Nanobody substitutions against archaeal elongation factor 1-beta

The target is elongation factor 1-beta from Archaea, possibly one domain of it: MGNVLVILRILPNSPDVDLDQLMERVKKTLPEKIVVREYKKEDMAFGLKSILVGLTMPDEEGYTETLEDKIRNVEGVEDITIENITRIL

The starting nanobody, numbered sequentially along its chain, is: DVQLVESGGGLVQAGGSLRVSCAASGRTLSDYVVGWFRQAPGKEREFVAAIIFSLGSTYYADSVKGRFTISRDSAKNTVYLQMNSLKPEDTAVYYCAAVDESQISSISSDDSYDYWGQGTQVTVSS

The two are predicted to dock like this:
């Protein structure tokens, strides 16, 4: 169980990307200790959607860089933005 | 600025239940983390529970896990704390607090929260 909560946003590279399948690919690429807790599809402009994601991970050096590298390389991901990292307890 | 008003406190016998509410005005809570804290006489304010309003994710202090449930109602811009199996040790003033989710540094630290209600008293008699 992780010690920090990361709130991030995933921008898909096409409006045709199936966002639930995209999130399954994201979950598969992440190390076991990085756990997706919740995600929400949000409307952008002109029919585009993004995904707001809440995930937990250890408060240890290297996990944020690993998270970014792994997700950015998933098929269908245009970009990610980490909106916040906060300690849980 | 967001303004928070707690309600629903009262006197209840041990083993009973009570629901407290935190109604927000001024701004929608959609981008906020909302927490409940409590302070008993002579004690420091302590974390009880929190909800990430956007995602619905919830967090609890160990002392209340399994007994308390935090929830939200987006239409009413309100957060609830359902308190079951109440114990005399739960007697406290209960405060709700809020902070923009992009700015919170610790979910359980009262220092991380910017906006606070005035509190509602919960008294659990033995």
């Amino acid at each position: 169980m992780g010690n920090v909560l990361v709130i991030l946003r995933i921008l898909p590279n096409s409006p045709d990307v199936d966002l639930d399948q995209l999130m399954e690919r994201v979950k598969k690429t992440l190390p076991e200790k990085i756990v997706v807790r919740e995600y929400k599809k949000e409307d952008m402009a002109f029919g585009l959607k993004s995904i707001l994601v809440g995930l937990t991970m250890p408060d240890e050096e290297g996990y944020t860089e690993t998270l970014e590298d792994k997700i950015r390389n998933v098929e269908g991901v245009e970009d990610i933005t980490i909106e916040n990292i906060t300690r849980i307890l | 600025d967001v303004q928070l008003v707690e309600s629903g406190g009262g006197l209840v016998q041990a083993g009973g239940s009570l629901r407290v509410s935190c109604a927000a005005s001024g701004r929608t809570l959609s981008d906020y983390v909302v927490g409940w804290f409590r302070q008993a006489p002579g004690k420091e304010r302590e974390f009880v529970a929190a909800i990430i309003f956007s995602l619905g994710s919830t967090y609890y202090a160990d002392s209340v896990k399994g007994r308390f449930t935090i929830s939200r109602d987006s239409a009413k811009n309100t957060v609830y704390l359902q308190m079951n199996s109440l114990k005399p040790e739960d007697t406290a003033v209960y405060y709700c607090a809020a902070v923009d989710e992009s700015q919170i540094s610790s979910i359980s630290s009262d220092d991380s929260y910017d906006y606070w209600g005035q509190g509602t008293q919960v008294t659990v008699s033995s």

All structures and shifts in binding here come from computation, not experiment.

1. Problem: What does S54P, in the binder's CDR2 loop, do? Solution: Predicted affinity hardly moves, and the parent sequence stays. Ser54 only grazes target Lys40 and Leu52, and although proline rests against Leu52, that contact seems to add little.

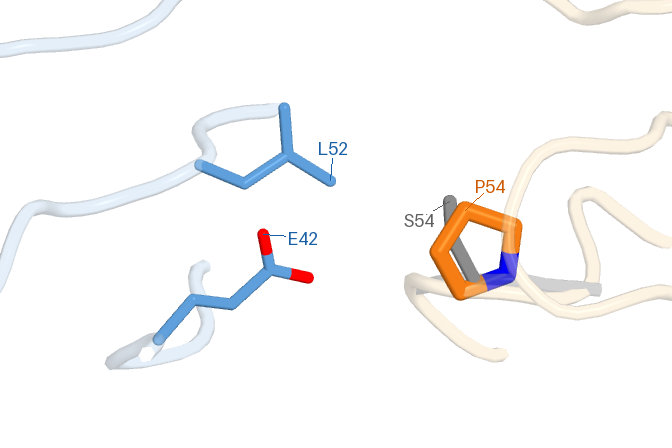
S54P near target Glu42 and Leu52, with the old side chain gray, the new one orange and target residues blue. Throughout, dashed lines are the polar contacts of just the one model drawn; some don't hold up in repeat predictions, and the text doesn't count them.

2. Problem: How does L55F in CDR2 fare together with S108G in CDR3? Solution: The candidate underperforms in silico and is dropped. Phe55 keeps leucine's contacts with target Glu38, Tyr39 and Leu52, adding Ile7, Val53 and Gly54. Gly108 loses serine's backbone hydrogen bond to target Ile88 and its contact with Leu89. Either substitution could be responsible.

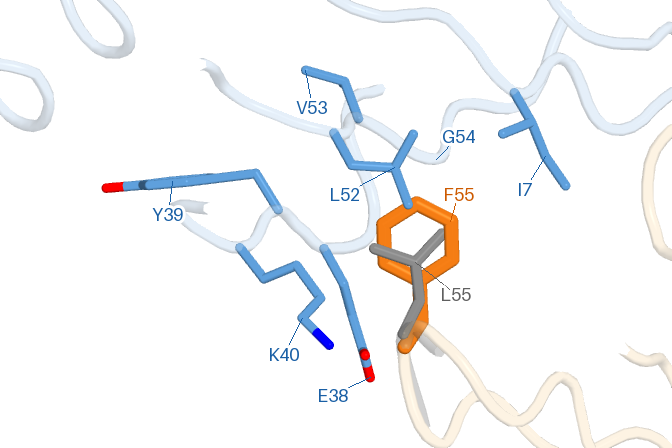
L55F among target Ile7, Glu38, Tyr39, Leu52, Val53 and Gly54.

3. Problem: What about a positive charge, through L55R? Solution: Predicted affinity is far lower. The binder cannot be placed reliably, so the cause is an inference: a long, charged side chain probably suits the site beside target Tyr39 and Leu52 poorly, despite nearby Glu38.

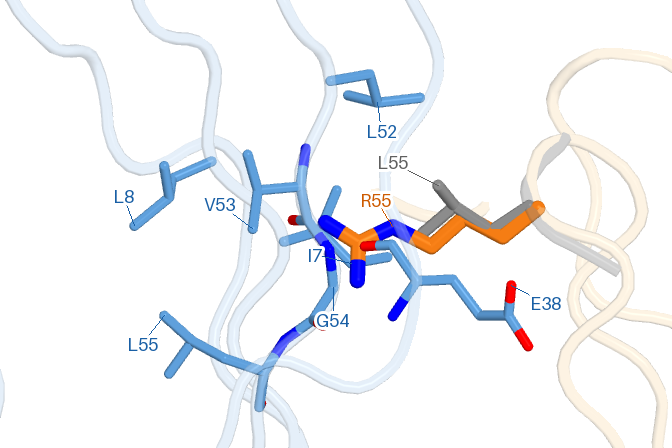
L55R laid onto the parent's pose, near target Ile7, Glu38, Leu52 and Val53.

4. Problem: What follows from Y59D in CDR2? Solution: It is expected to hurt greatly, and no trustworthy complex emerges. Tyr59 lies against target Leu5 and Ile88, hydrophobic residues that a short, charged aspartate would presumably cover badly.

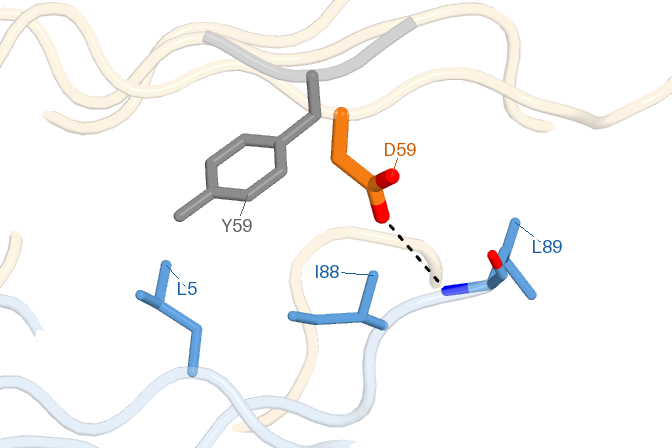
Y59D beside target Leu5, Ile88 and Leu89.

5. Problem: Does S105K in CDR3 matter? Solution: The candidate is level in silico and is not kept. Both serine and lysine hydrogen-bond to target Thr86 and Arg87 through their backbone, which may explain the tolerance.

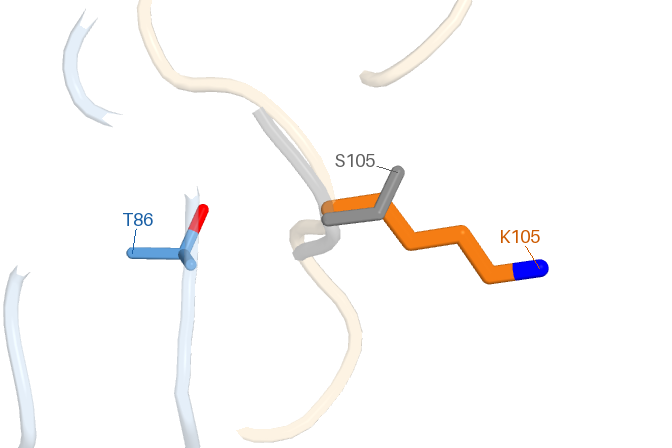
S105K next to target Thr86.

6. Problem: What happens when CDR3 takes both S102K and S105T? Solution: The modelled interface improves, and this becomes the parent sequence. Ser102 merely brushes target Glu83 and Asn84, whereas Lys102 lies against Glu83 and forms a salt bridge with it. The binder's Glu101 also no longer sits close to that like charge. Thr105 preserves the backbone bonds to target Thr86 and Arg87. Better charge pairing is plausible, though neither substitution is tested alone.

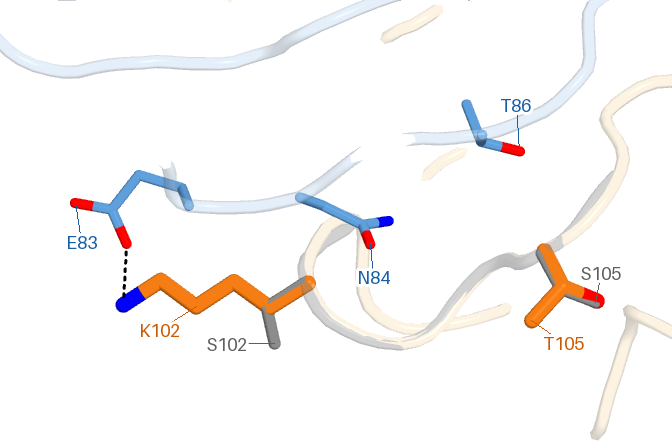
S102K and S105T with target Glu83, Asn84 and Thr86.

7. Problem: How does S108I in CDR3 compare? Solution: Predicted affinity is about the same, so Ser108 stays. Either residue touches target Leu89. Contacts from binder framework residue Phe47 to Leu89, and from binder Tyr59 to target Leu5, disappear without evident cost.

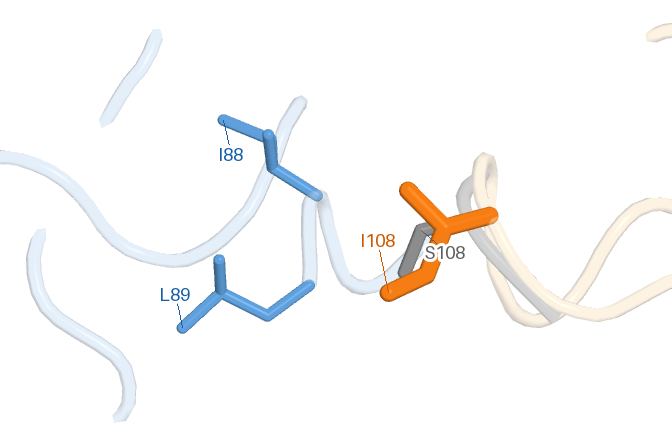
S108I beside target Ile88 and Leu89.

8. Problem: What comes of I107L, a swap of isomers in CDR3? Solution: It outperforms the parent sequence in silico and is carried forward. Like isoleucine, leucine touches target Thr86 and Ile88 and pairs its backbone with Arg87. Binder Tyr59 gains contact with target Arg37, while binder Lys102 loses its packing against target Glu83. Leucine's branching may fit better, but the contacts do not clearly explain the gain.

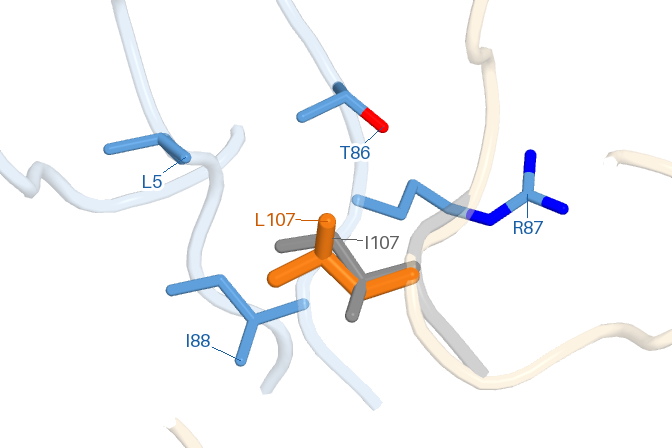
I107L among target Leu5, Thr86, Arg87 and Ile88.

9. Problem: With Leu107 now next door, what does S108I do? Solution: This time it is expected to hurt, and it is set aside. Position 108 still meets target Leu89, and binder Phe47 again loses that residue. The same loss is harmless in candidate 7, so the contacts leave the difference unexplained.

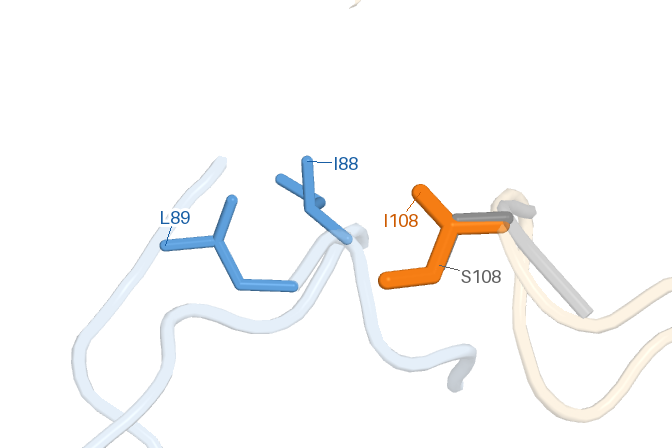
S108I with target Ile88 and Leu89.

10. Problem: How does CDR2 respond to L55P? Solution: The candidate underperforms badly in silico, with no dependable binding geometry. Proline restricts the backbone and probably cannot match leucine's reach toward target Glu38, Tyr39 and Leu52.

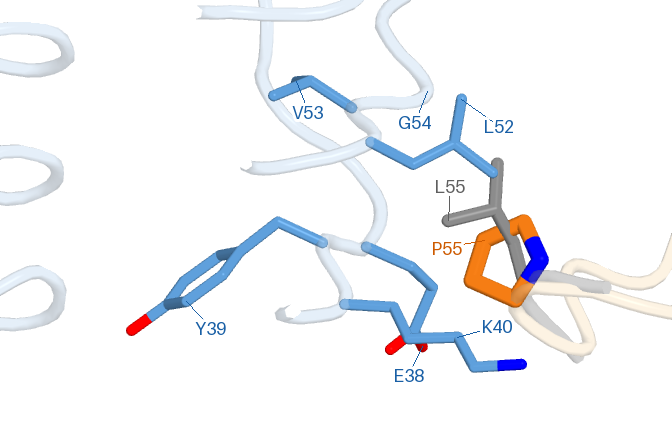
L55P laid onto the parent's pose, near target Glu38, Tyr39 and Leu52.

11. Problem: And if CDR2 receives L55K with T58A? Solution: Predicted affinity is much lower, and the binder's placement is uncertain. In the parent, Leu55 nestles against target Glu38, Tyr39 and Leu52, and Thr58 bonds through its backbone to target Arg37. A charge penalty would echo L55R, but T58A may contribute.

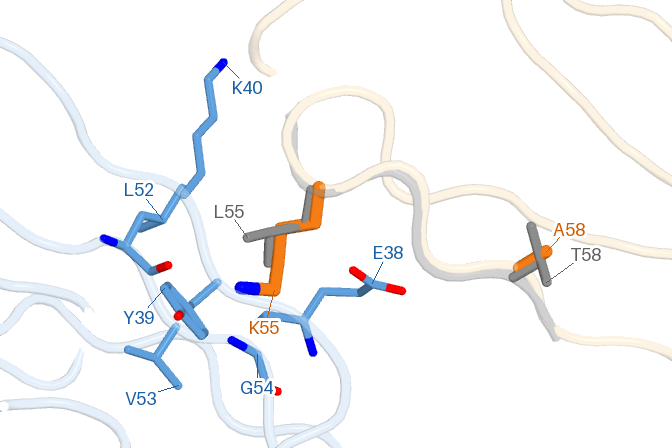
L55K and T58A laid onto the parent's pose, near target Glu38, Tyr39 and Leu52.

12. Problem: What results from S57V in CDR2 plus L107Y in CDR3? Solution: The pair is expected to hurt severely, and yields no credible arrangement. Ser57 only skims target Glu38, while Leu107 sits against target Thr86 and Ile88. Tyrosine may be too bulky there, though its effect cannot be separated from valine's.

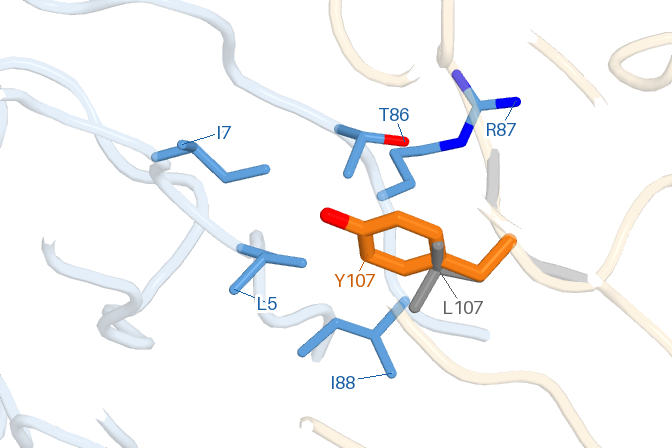
L107Y laid onto the parent's pose, near target Leu5, Ile7, Thr86, Arg87 and Ile88.

13. Problem: What does an aromatic ring do elsewhere in CDR3, through S106Y? Solution: Predicted affinity is essentially unchanged, and the parent sequence stands. Tyrosine retains serine's backbone bond to target Thr86, lies along Arg87, Ile88 and Leu89, and hydrogen-bonds to the Leu89 backbone. Binder Ser108 gains a bond to target Ile88, while binder Ile104 loses one to Thr86. Extra contacts need not raise predicted affinity.

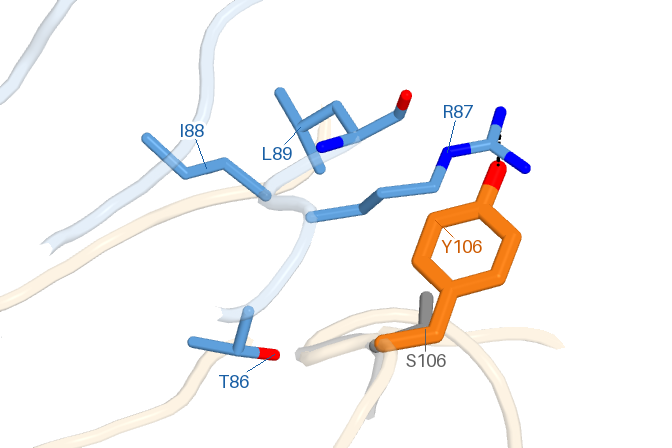
S106Y along target Thr86, Arg87, Ile88 and Leu89.

14. Problem: How does L55F fare on its own? Solution: The modelled interface deteriorates sharply, so leucine stays. The ring adds target Ile7, Val53 and Gly54 but gives up Tyr39. Binder Lys102 regains packing against target Glu83, yet binder Tyr59 loses target Leu5 and Arg37. The larger side chain may disturb how CDR2 sits.

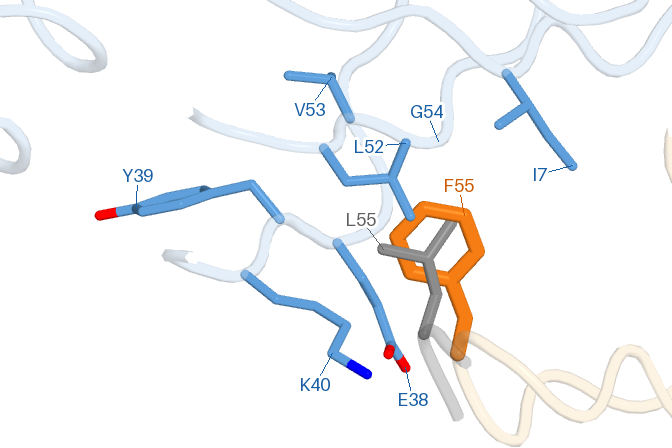
L55F near target Ile7, Glu38, Tyr39, Leu52, Val53 and Gly54.

15. Problem: Where do Y59N in CDR2 and T105R in CDR3 lead? Solution: The candidate underperforms by a wide margin in silico. Asn59 keeps target Ile88 but loses Leu5 and Arg37, while Arg105 maintains threonine's backbone bonds. Target Glu83 loses its salt bridge to binder Lys102 and again lies near binder Glu101. Given Y59D and S105K, the missing ring is the likelier cause, though unproven.

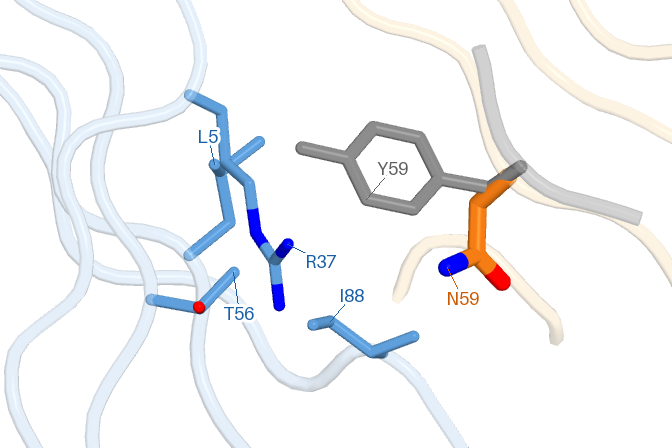
Y59N with target Leu5, Arg37, Thr56 and Ile88.

16. Problem: What is the effect of E101Y in CDR3? Solution: Predicted affinity is higher, giving a new parent sequence. Tyrosine keeps glutamate's contact with target Ile7 and backbone bond to Asn84, and now lies against Leu52 and Glu83, hydrogen-bonding to the latter. A neutral ring with a hydroxyl seems to suit this partly hydrophobic, partly acidic patch. The gain comes although binder Lys102 loses its salt bridge and binder Ile104 its backbone bond to target Thr86.

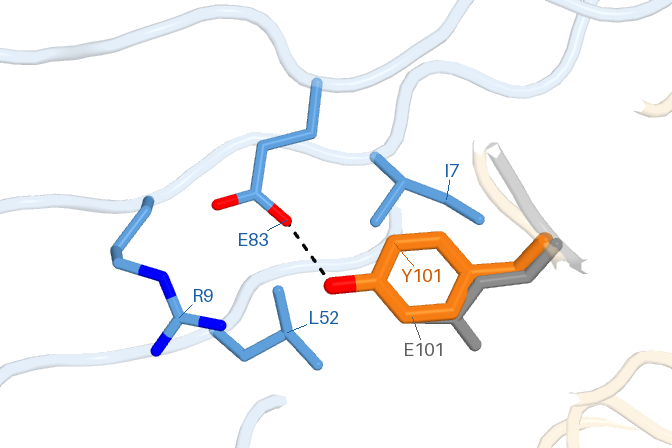
E101Y among target Ile7, Arg9, Leu52 and Glu83.

17. Problem: What if that side chain shrinks, through Y101S? Solution: The modelled interface deteriorates, and Tyr101 is retained. Serine holds only the backbone bond to target Asn84, losing Ile7, Leu52 and Glu83. This suggests that tyrosine offers more than the removal of a negative charge.

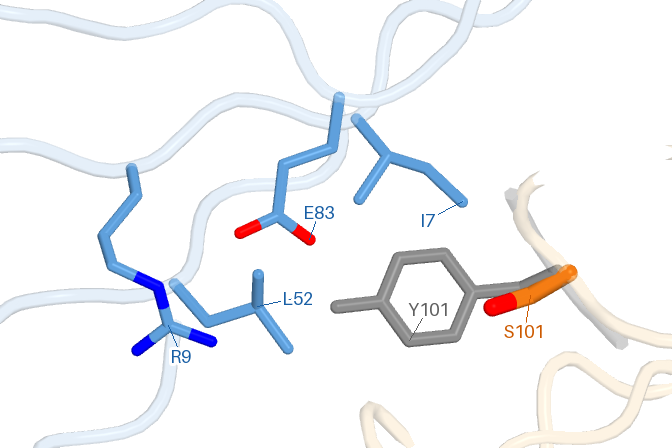
Y101S among target Ile7, Arg9, Leu52 and Glu83.

18. Problem: How does CDR3 take S106M with L107F? Solution: Together they are expected to hurt greatly, and neither is kept. Met106 holds the backbone bond to target Thr86 but trades contact with Arg87 for Leu89. Phe107 keeps target Thr86 and reaches Leu5, losing Ile88 and the backbone pairing with Arg87. Among other shifts, binder Ile52 and Tyr59 both lose target Leu5. The ring may crowd them out, though methionine could share the blame.

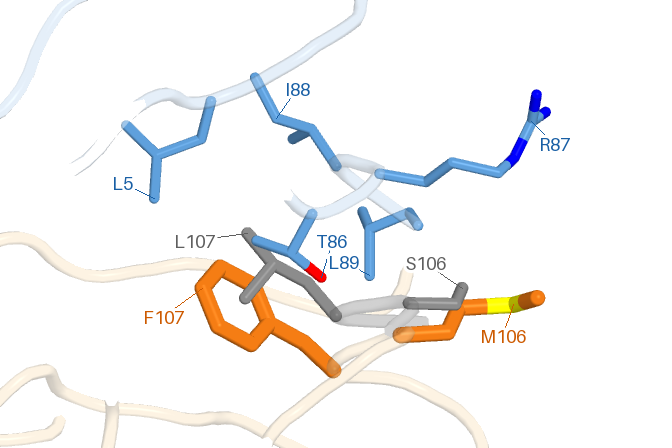
S106M and L107F with target Leu5, Thr86, Arg87, Ile88 and Leu89.

The best design is candidate 16, which carries E101Y, S102K, S105T and I107L, has a confidently modelled interface and far outperforms the start in silico: DVQLVESGGGLVQAGGSLRVSCAASGRTLSDYVVGWFRQAPGKEREFVAAIIFSLGSTYYADSVKGRFTISRDSAKNTVYLQMNSLKPEDTAVYYCAAVDYKQITSLSSDDSYDYWGQGTQVTVSS

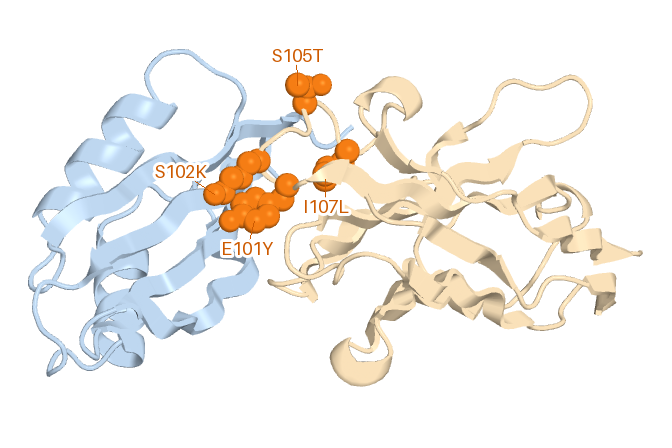
The final complex, with the target pale blue, the binder pale orange and side chains that differ from the start as orange spheres.

Against this target, the predictions favor well-sized hydrophobic side chains backed by main-chain hydrogen bonds. In CDR2, they favor leucine at 55, against target Glu38, Tyr39, Leu52 and Val53, and tyrosine at 59, over target Leu5 and Ile88. Binder Ile52 also covers Leu5, and binder Phe47 meets target Leu89. In CDR3, they favor tyrosine at 101, spanning target Ile7, Leu52 and Glu83, and leucine at 107, against target Thr86 and Ile88.

Binder residues 104 to 107 hold target Asn84, Thr86 and Arg87 through their backbone, and positions 105 and 106 each tolerate a larger side chain. Lys102 and Thr105 are expected to help as a pair, although the salt bridge is absent from the final model. The predictions argue against charge, proline or an aromatic ring at 55, and give no reason to replace Ser108. They also disfavor small polar residues at 59 and 101 and, on the evidence of paired substitutions only, aromatic bulk at 107.